Designing a nanobody against quinol monooxygenase

The target was quinol monooxygenase from Halobacteria: MWPELSKIVLHASFPIDPDRRDEALELVDDLVEQSQAEDGMIEYRATTDVQDSNVIRFFEQYEDAEAFESHTETAHFQEFEAALPDLLAGEPEVIRFDIDSATELEL

The starting nanobody, numbered sequentially along its chain: QVQLQESGGGLVQAGGSLRLSCTVSGRIYGNYALGWFRQAAGKGREFVAAMNWEDGSTYHTDSVKGRFTISKDSAKNTMYLQMNSLKPEDTAVYYCAHAFLGFIRISSEPYGNWGQGTQVTVSS

Computed backbone of the complex, before any changes:
Amino acid sequence: MWPELSKIVLHASFPIDPDRRDEALELVDDLVEQSQAEDGMIEYRATTDVQDSNVIRFFEQYEDAEAFESHTETAHFQEFEAALPDLLAGEPEVIRFDIDSATELEL
Amino acid sequence: QVQLQESGGGLVQAGGSLRLSCTVSGRIYGNYALGWFRQAAGKGREFVAAMNWEDGSTYHTDSVKGRFTISKDSAKNTMYLQMNSLKPEDTAVYYCAHAFLGFIRISSEPYGNWGQGTQVTVSS
Repeated sequence: MWPELSKIVLHASFPIDPDRRDEALELVDDLVEQSQAEDGMIEYRATTDVQDSNVIRFFEQYEDAEAFESHTETAHFQEFEAALPDLLAGEPEVIRFDIDSATELEL
Repeated sequence: QVQLQESGGGLVQAGGSLRLSCTVSGRIYGNYALGWFRQAAGKGREFVAAMNWEDGSTYHTDSVKGRFTISKDSAKNTMYLQMNSLKPEDTAVYYCAHAFLGFIRISSEPYGNWGQGTQVTVSS
């Protein structure tokens, strides 16, 4: 069973320039693959929004704040950080949640 | 696209002062960091100072701490570098750089947009 840990969850949305969408998806695919291998990474997932395929959404869950901080210092995150401003078509939204617990519900 | 334009470079005697400006324009979304880097002839590009645009927090490399001050004018979208007590070793091309998310970085990799640079020459 998982120990009781402070967890960091991020939800981000990035409206992408439609003319640069394929470039953005390739960058994000590489970012996701490398991020999933990081120590302290619980979940790192990117999707497109069903209601707007030019919006990329990130679901991220980290074991703790140190794992999140380490993620932001990786080469793959810094490559994404450098490229993203030229790929955007609107205001990004990044929300951090500091959670006490996470429970998978039985369905 | 984020665009950066530096100005204010020139020739100055040791002990003198200069103020550099970096004006940010173009399509700017979210928070960001603006940094100053410099490159002396035959050398690599080195970090000088940077700021988080929204909260105004700053960091200066040790060799310029106490001599250089970074500031901003939000109405003009302009960052400044006030350089006092200049030394010949401060001679370099000074670059302004932009990084998304406002994290202050001392390496060049996270900075995706760069100005063309402005020459600062400090004579002895």

All structures and binding outcomes here were computed, and none was tested by experiment.

Round 1 changed Tyr29 to Ser in CDR1, with Phe100 to Leu and Glu109 to Asp in CDR3. Tyr29 had rested on the target's Leu88 to Glu91 loop, Phe100 had lain against target Phe14, Glu81, Leu84, Pro85, Leu88 and Pro92, and Glu109 was peripheral. Predicted affinity was far lower, with no reliable placement of the binder. Losing both aromatic rings probably removed too much packing surface.

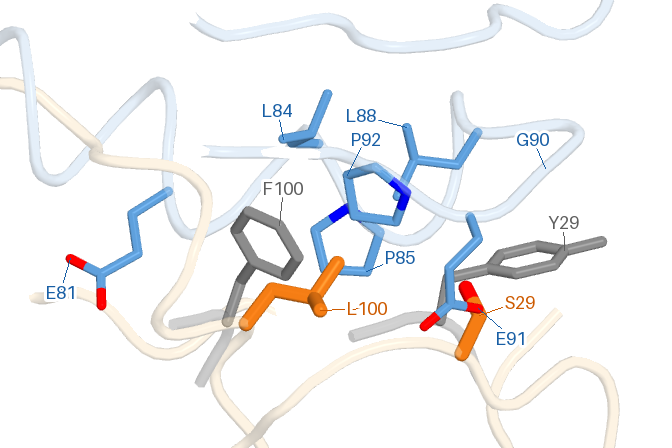
Phe100 to Leu and Tyr29 to Ser overlaid on the earlier pose near target Leu84, Leu88 and Pro92, with old side chains gray, new ones orange and target residues blue. Only one of the repeated predictions is pictured each time, with dashes for its possible hydrogen bonds; the discussion ignores those that don't recur across predictions.

Round 2 combined Arg27 to Tyr, Phe100 to Leu and Pro110 to Val. Arg27 had grazed the target loop, Phe100 had covered its largely nonpolar patch, and Pro110 had met target Gln78 and Glu81. Computed binding went down, and the pose was uncertain. Losing the aromatic ring or proline's rigidity could have contributed.

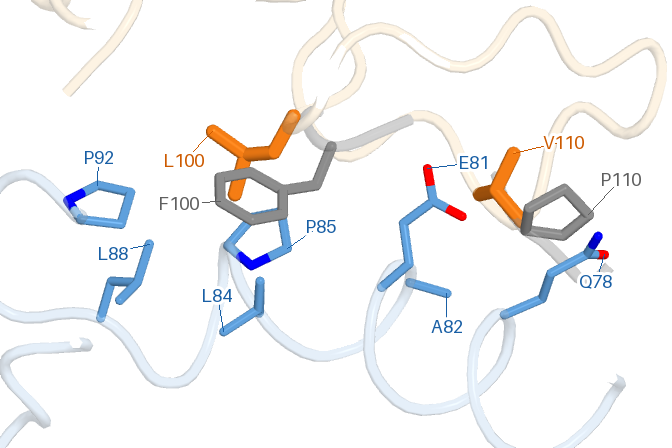
Phe100 to Leu and Pro110 to Val near target Gln78, Glu81 and Leu84.

Round 3 tried Asn113 to Tyr alone, at a CDR3 position that had hydrogen-bonded to target Asp86. The edit was predicted to be deleterious. No dependable pose emerged, but a bulky ring may have been a poor partner for that carboxylate.

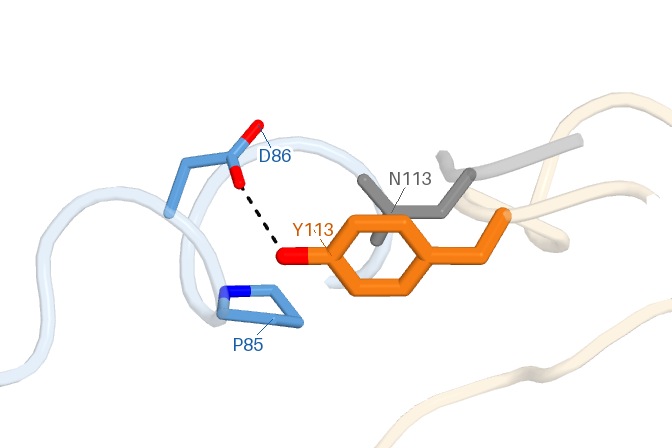
Asn113 to Tyr beside target Pro85 and Asp86.

Round 4 made Tyr29 to Thr, Phe100 to Asn and Gly112 to Trp. The two aromatics had shared target Leu88, while Gly112 had only brushed target Ala82. Computed binding fell sharply, leaving the complex ill defined. Small polar residues probably could not replace the rings, and tryptophan may have added crowding.

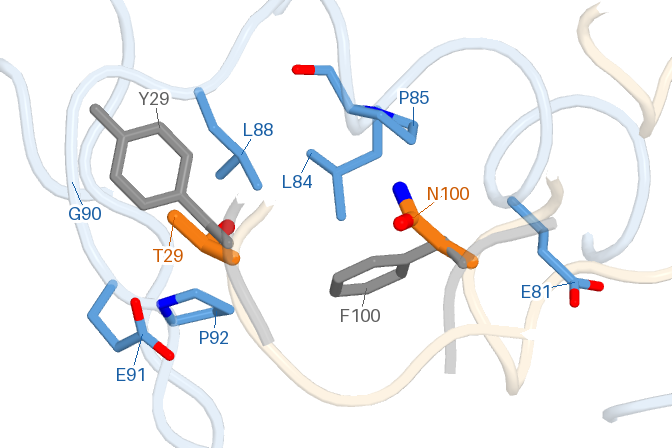
Phe100 to Asn and Tyr29 to Thr overlaid on the earlier pose near target Leu84, Leu88 and Pro92.

Round 5 brought Arg27 to Asp, Ala99 to Arg and Phe100 to Asn. Arg27 had skimmed the target loop and Ala99 target Glu81, whereas Phe100 had packed extensively. Predicted affinity was much lower, without a trustworthy pose. An amide facing leucines and prolines was one plausible cause.

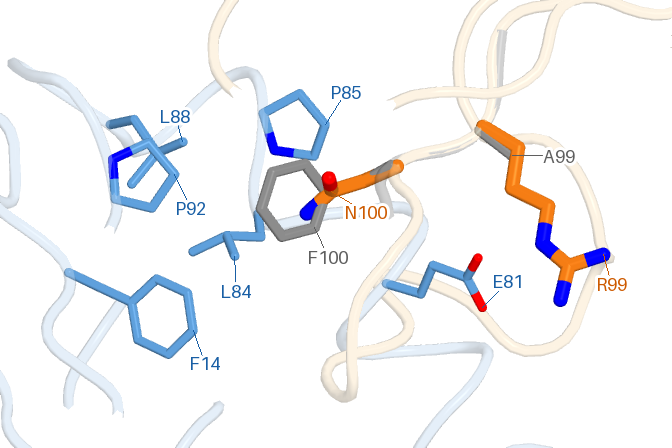
Phe100 to Asn and Ala99 to Arg overlaid on the earlier pose near target Phe14, Glu81 and Leu84.

Round 6 paired Leu101 to Val with Asn113 to Val, replacing the residues that had touched target Phe77 and Asp86, respectively. The pair was predicted to be strongly deleterious, and the binder's position was unresolved. Valine has less reach than leucine and no side-chain hydrogen bonding, so both contacts may have suffered.

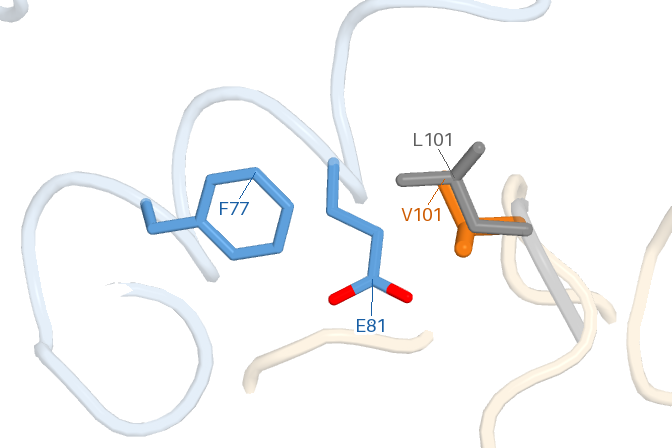
Leu101 to Val near target Phe77 and Glu81.

Round 7 introduced His98 to Asn, Phe100 to Tyr and Glu109 to Asp. His98 and Phe100 had both leaned on target Pro85, and Glu109 had lain loosely by target Gln78 and Ala82. Computed binding dropped steeply, with no credible pose. The added hydroxyl may have suited the nonpolar patch poorly, though it was not tested alone.

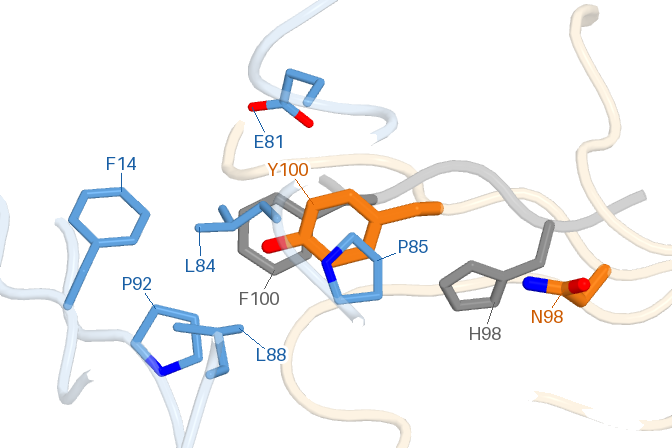
Phe100 to Tyr and His98 to Asn near target Phe14, Leu84 and Pro85.

Round 8 changed only Tyr29 to Pro, replacing the ring that had lain along the target's Leu88 to Glu91 loop. Predicted affinity was lower, and the pose was again uncertain. Proline probably covered too little of that loop and may have bent CDR1. The starting design remained the running best.

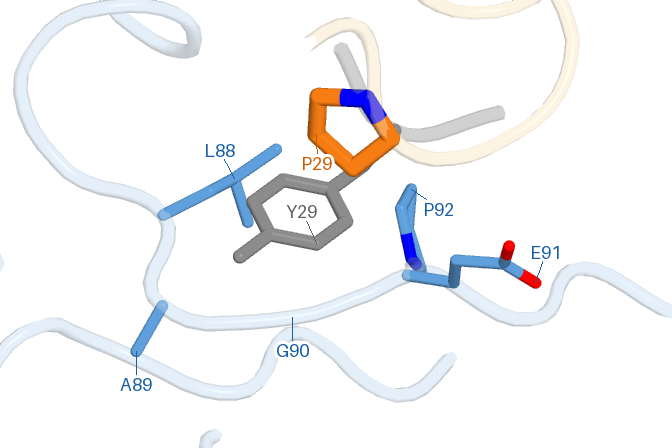
Tyr29 to Pro beside target Leu88 to Pro92.

Round 9 combined Ala99 to Asn and Ser107 to Thr, at CDR3 positions that had lightly touched target Glu81 and Gln78, respectively. Computed binding went up, and both edits entered the running best. Asn99 packed against target Glu81 and hydrogen-bonded to it, while Thr107 made no lasting contact. Binder Arg105 gained packing on target Gln78, and binder Leu101 lost target Phe77. Pairing an amide with a carboxylate was the likeliest benefit, though the edits were not separated.

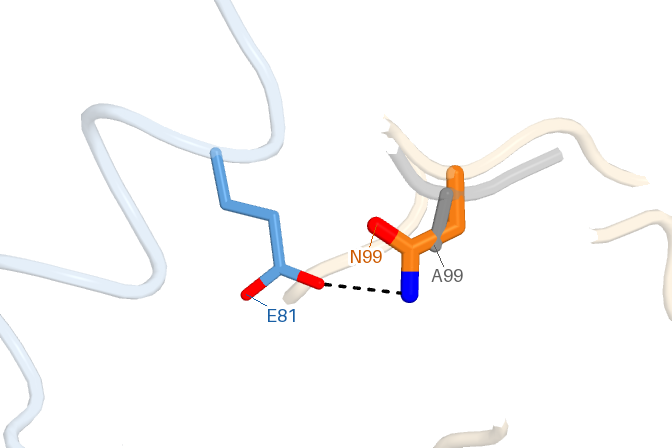
Ala99 to Asn beside target Glu81.

Round 10 tried Leu101 to Phe, where the leucine now had no stable contact. Predicted affinity was higher, and the edit joined the running best. Phe101 nestled against Phe14 on a target strand and the target's helical Phe77, Phe80, Glu81 and Leu84. Binder Phe100 gave up target Phe14, and binder Arg27 gained a hydrogen bond to the target's Leu88 backbone. The larger, flat ring apparently filled an aromatic hollow that leucine could not.

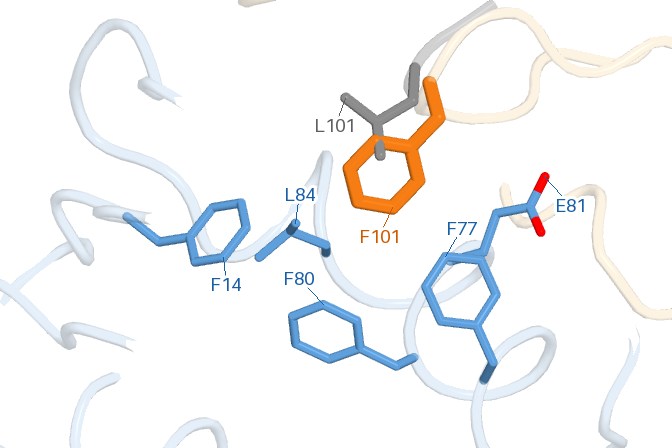
Leu101 to Phe among target Phe14, Phe77, Phe80, Glu81 and Leu84.

Round 11 made Ile28 to Thr, Ser108 to Pro and Asn113 to Lys. Ile28 had grazed target Glu91, Ser108 had no persistent contact, and Asn113 had hydrogen-bonded to target Asp86. The set was predicted to be beneficial and was carried into the running best. Lys113 formed a salt bridge with target Asp86 and packed on target Pro85, while Thr28 and Pro108 made no regular contact. Binder Tyr29 reached target Pro92, although binder Val2 and Arg27 lost polar contacts. Lysine's charge and long chain plausibly helped, but its share was not isolated.

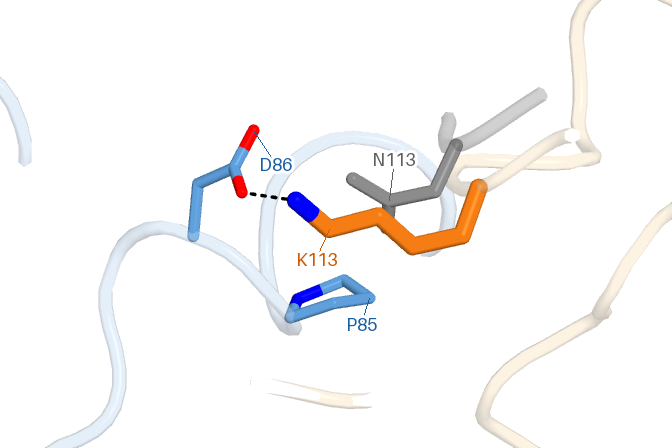
Asn113 to Lys beside target Pro85 and Asp86.

Round 12 changed Gly112 to Ile, where glycine had just brushed target Ala82. Computed binding went down substantially. Ile112 packed on target Pro85, Leu88 and Pro92, but the binder shifted and its Tyr29 lost target Leu88, Gly90 and Glu91. The original pose probably needed glycine's small size or backbone freedom, and new contacts did not compensate.

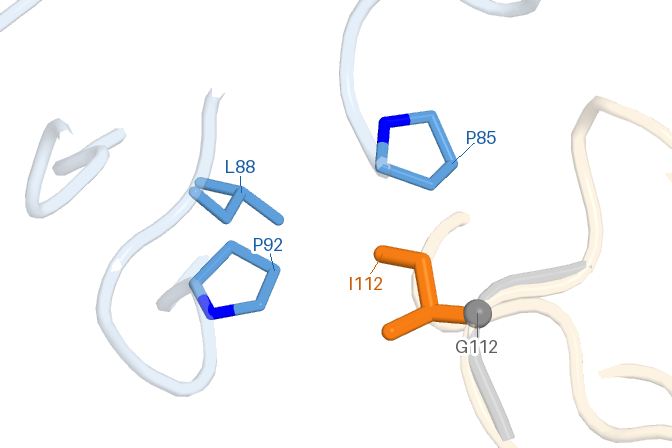
Gly112 to Ile near target Pro85, Leu88 and Pro92, with the old binder overlaid on the new pose.

Round 13 paired Asn99 to Ser with Phe101 to Leu. Asn99 had bonded to and packed on target Glu81, and Phe101 had occupied the aromatic hollow. Predicted affinity was far lower. Ser99 kept the hydrogen bond but not the packing, and Leu101 only skimmed target Phe77 and Val94. Together with round 10, this suggested that vacating the hollow was costly.

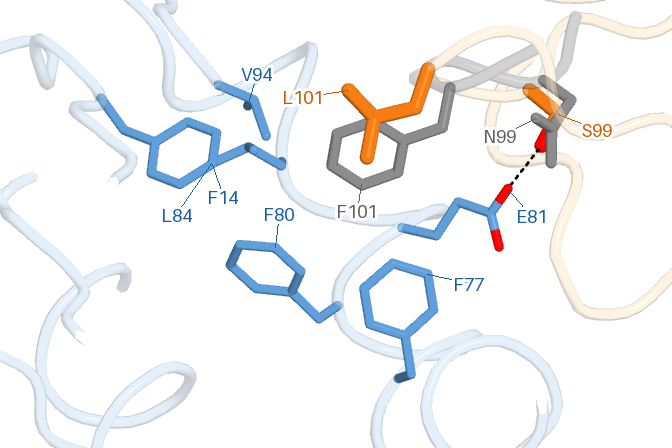
Phe101 to Leu and Asn99 to Ser near target Phe14, Phe77, Phe80 and Glu81.

Round 14 combined Arg27 to Tyr, Tyr111 to Met and Gly112 to Val. Arg27 had hydrogen-bonded to the target's Ala89 backbone, and the other two had lightly touched target Ala82. The combination was predicted to be highly deleterious. Tyr27 met target Pro85, Met111 and Val112 made no sustained contact, and binder Lys113 lost its packing and salt bridge. Replacing Gly112 may again have disturbed CDR3.

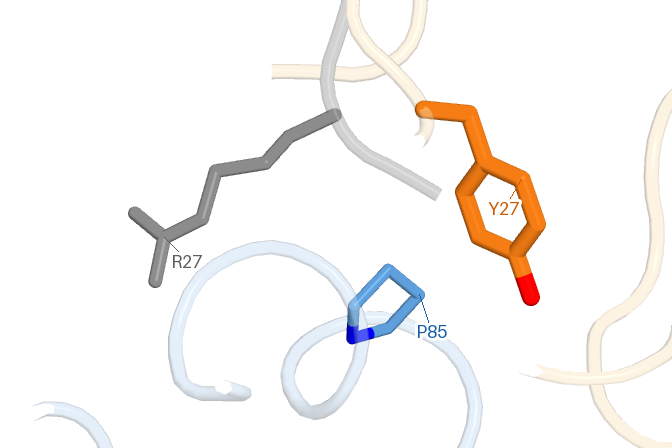
Arg27 to Tyr near target Pro85, with the old binder overlaid on the new pose.

Round 15 tested Tyr111 to His, at a position with only glancing contact with target Ala82. Computed binding fell a long way. His111 touched the target just as lightly, so its own contacts did not explain the result. Binder Tyr29, Phe100 and Phe101 lost target Pro92, Pro85 and Phe80, respectively, hinting that Tyr111 had supported the binding loops.

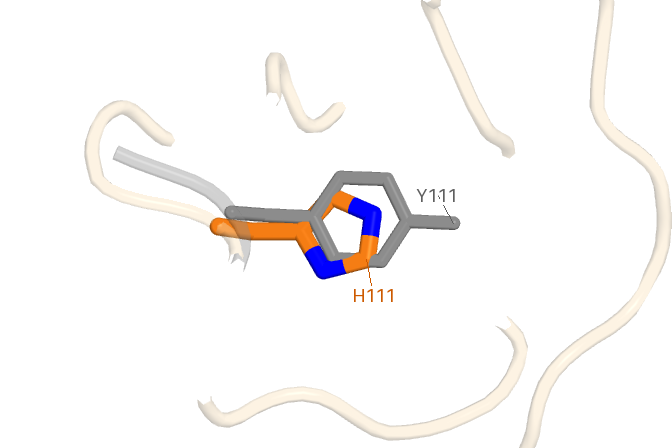
Tyr111 to His, with no target residue close enough to draw.

Round 16 made Tyr29 to Arg and Phe100 to Tyr. Tyr29 had covered target Leu88, Gly90, Glu91 and Pro92, and Phe100 target Leu84, Pro85, Leu88 and Pro92. Predicted affinity was much lower. The pose moved, Arg29 found no stable partner despite the acidic loop, and Tyr100 kept only target Pro92. This surface seemed to need close packing more than added polarity.

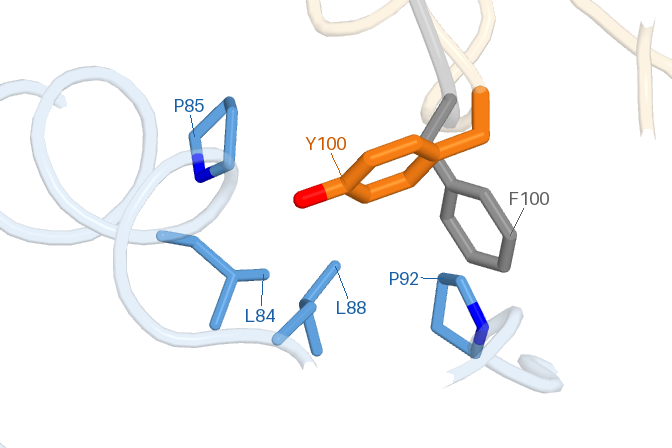
Phe100 to Tyr near target Leu84, Pro85, Leu88 and Pro92, with the old binder overlaid on the new pose.

Round 17 changed Tyr29 to Leu and Gly30 to Ala. Tyr29 had spanned the target loop, and Gly30 had grazed target Glu91. The edits were predicted to be strongly deleterious. Leu29 retained only target Pro92, and Ala30 had no lasting contact. Hydrophobicity alone apparently could not replace tyrosine's broad face, though losing glycine may also have mattered.

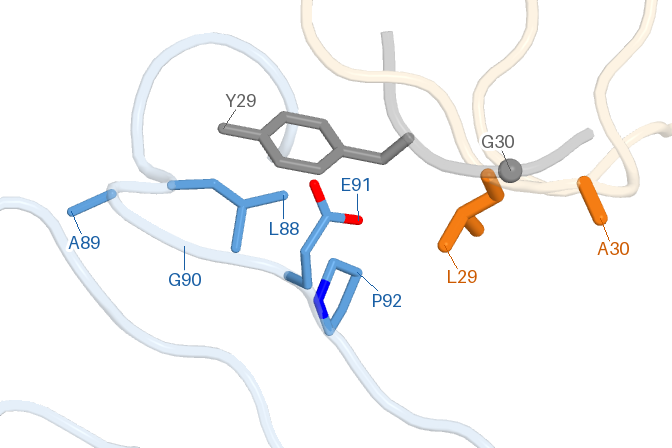
Tyr29 to Leu and Gly30 to Ala beside target Leu88 to Pro92.

Round 18 paired Gly30 to Asn with Phe100 to Leu. Gly30 had lain loosely against target Glu91, and Phe100 on the leucine and proline patch. Computed binding went down. Asn30 hydrogen-bonded to target Glu91 through backbone and side chain, while Leu100 kept target Leu84, Pro85 and Leu88 but lost Pro92. The new bonds may not have repaid the lost packing.

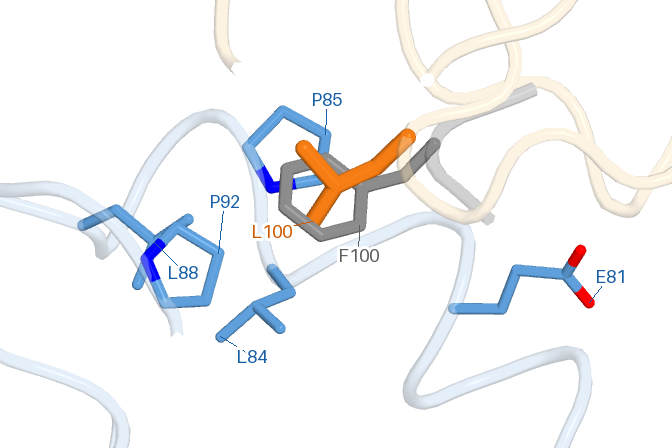
Phe100 to Leu near target Leu84, Pro85, Leu88 and Pro92.

The best design overall came from round 11, with a confidently modelled interface and far higher predicted affinity than the start. It carried Ile28 to Thr, Ala99 to Asn, Leu101 to Phe, Ser107 to Thr, Ser108 to Pro and Asn113 to Lys.

Its sequence was: QVQLQESGGGLVQAGGSLRLSCTVSGRTYGNYALGWFRQAAGKGREFVAAMNWEDGSTYHTDSVKGRFTISKDSAKNTMYLQMNSLKPEDTAVYYCAHNFFGFIRITPEPYGKWGQGTQVTVSS

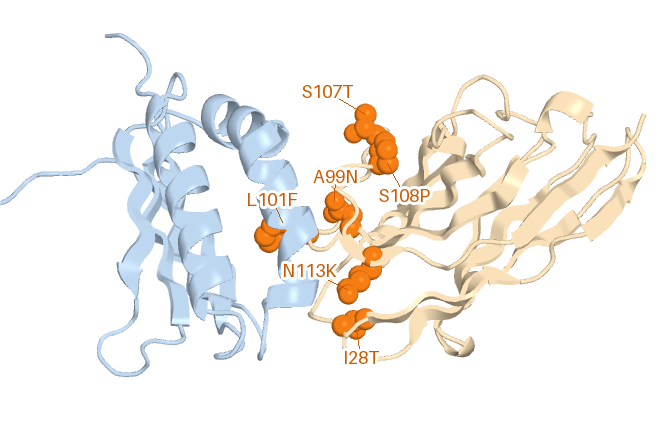
The whole final complex, with the target pale blue, the binder pale orange and the changed side chains as orange spheres.

The predictions favored aromatic packing bordered by polar partners for the target's acidic residues. On the binder, that meant Tyr29 along the target's Leu88 to Pro92 loop, Phe100 on its leucine and proline patch, and Phe101 in the hollow lined by target Phe14, Phe77 and Phe80. The polar partners were binder Asn99 at target Glu81 and binder Lys113 at target Asp86. Binder Phe103, on target Thr72 and Phe77, and binder Arg105, salt-bridged to target Glu73 and Glu81, completed the core but were never varied.

The predictions argued against smaller or more polar replacements at binder positions 29, 100 and 101, and against tyrosine or valine at 113, although many of these were tried only in combination. They also favored keeping binder Tyr111 and Gly112, where single edits sharply lowered computed binding even though both residues had scarcely touched the target.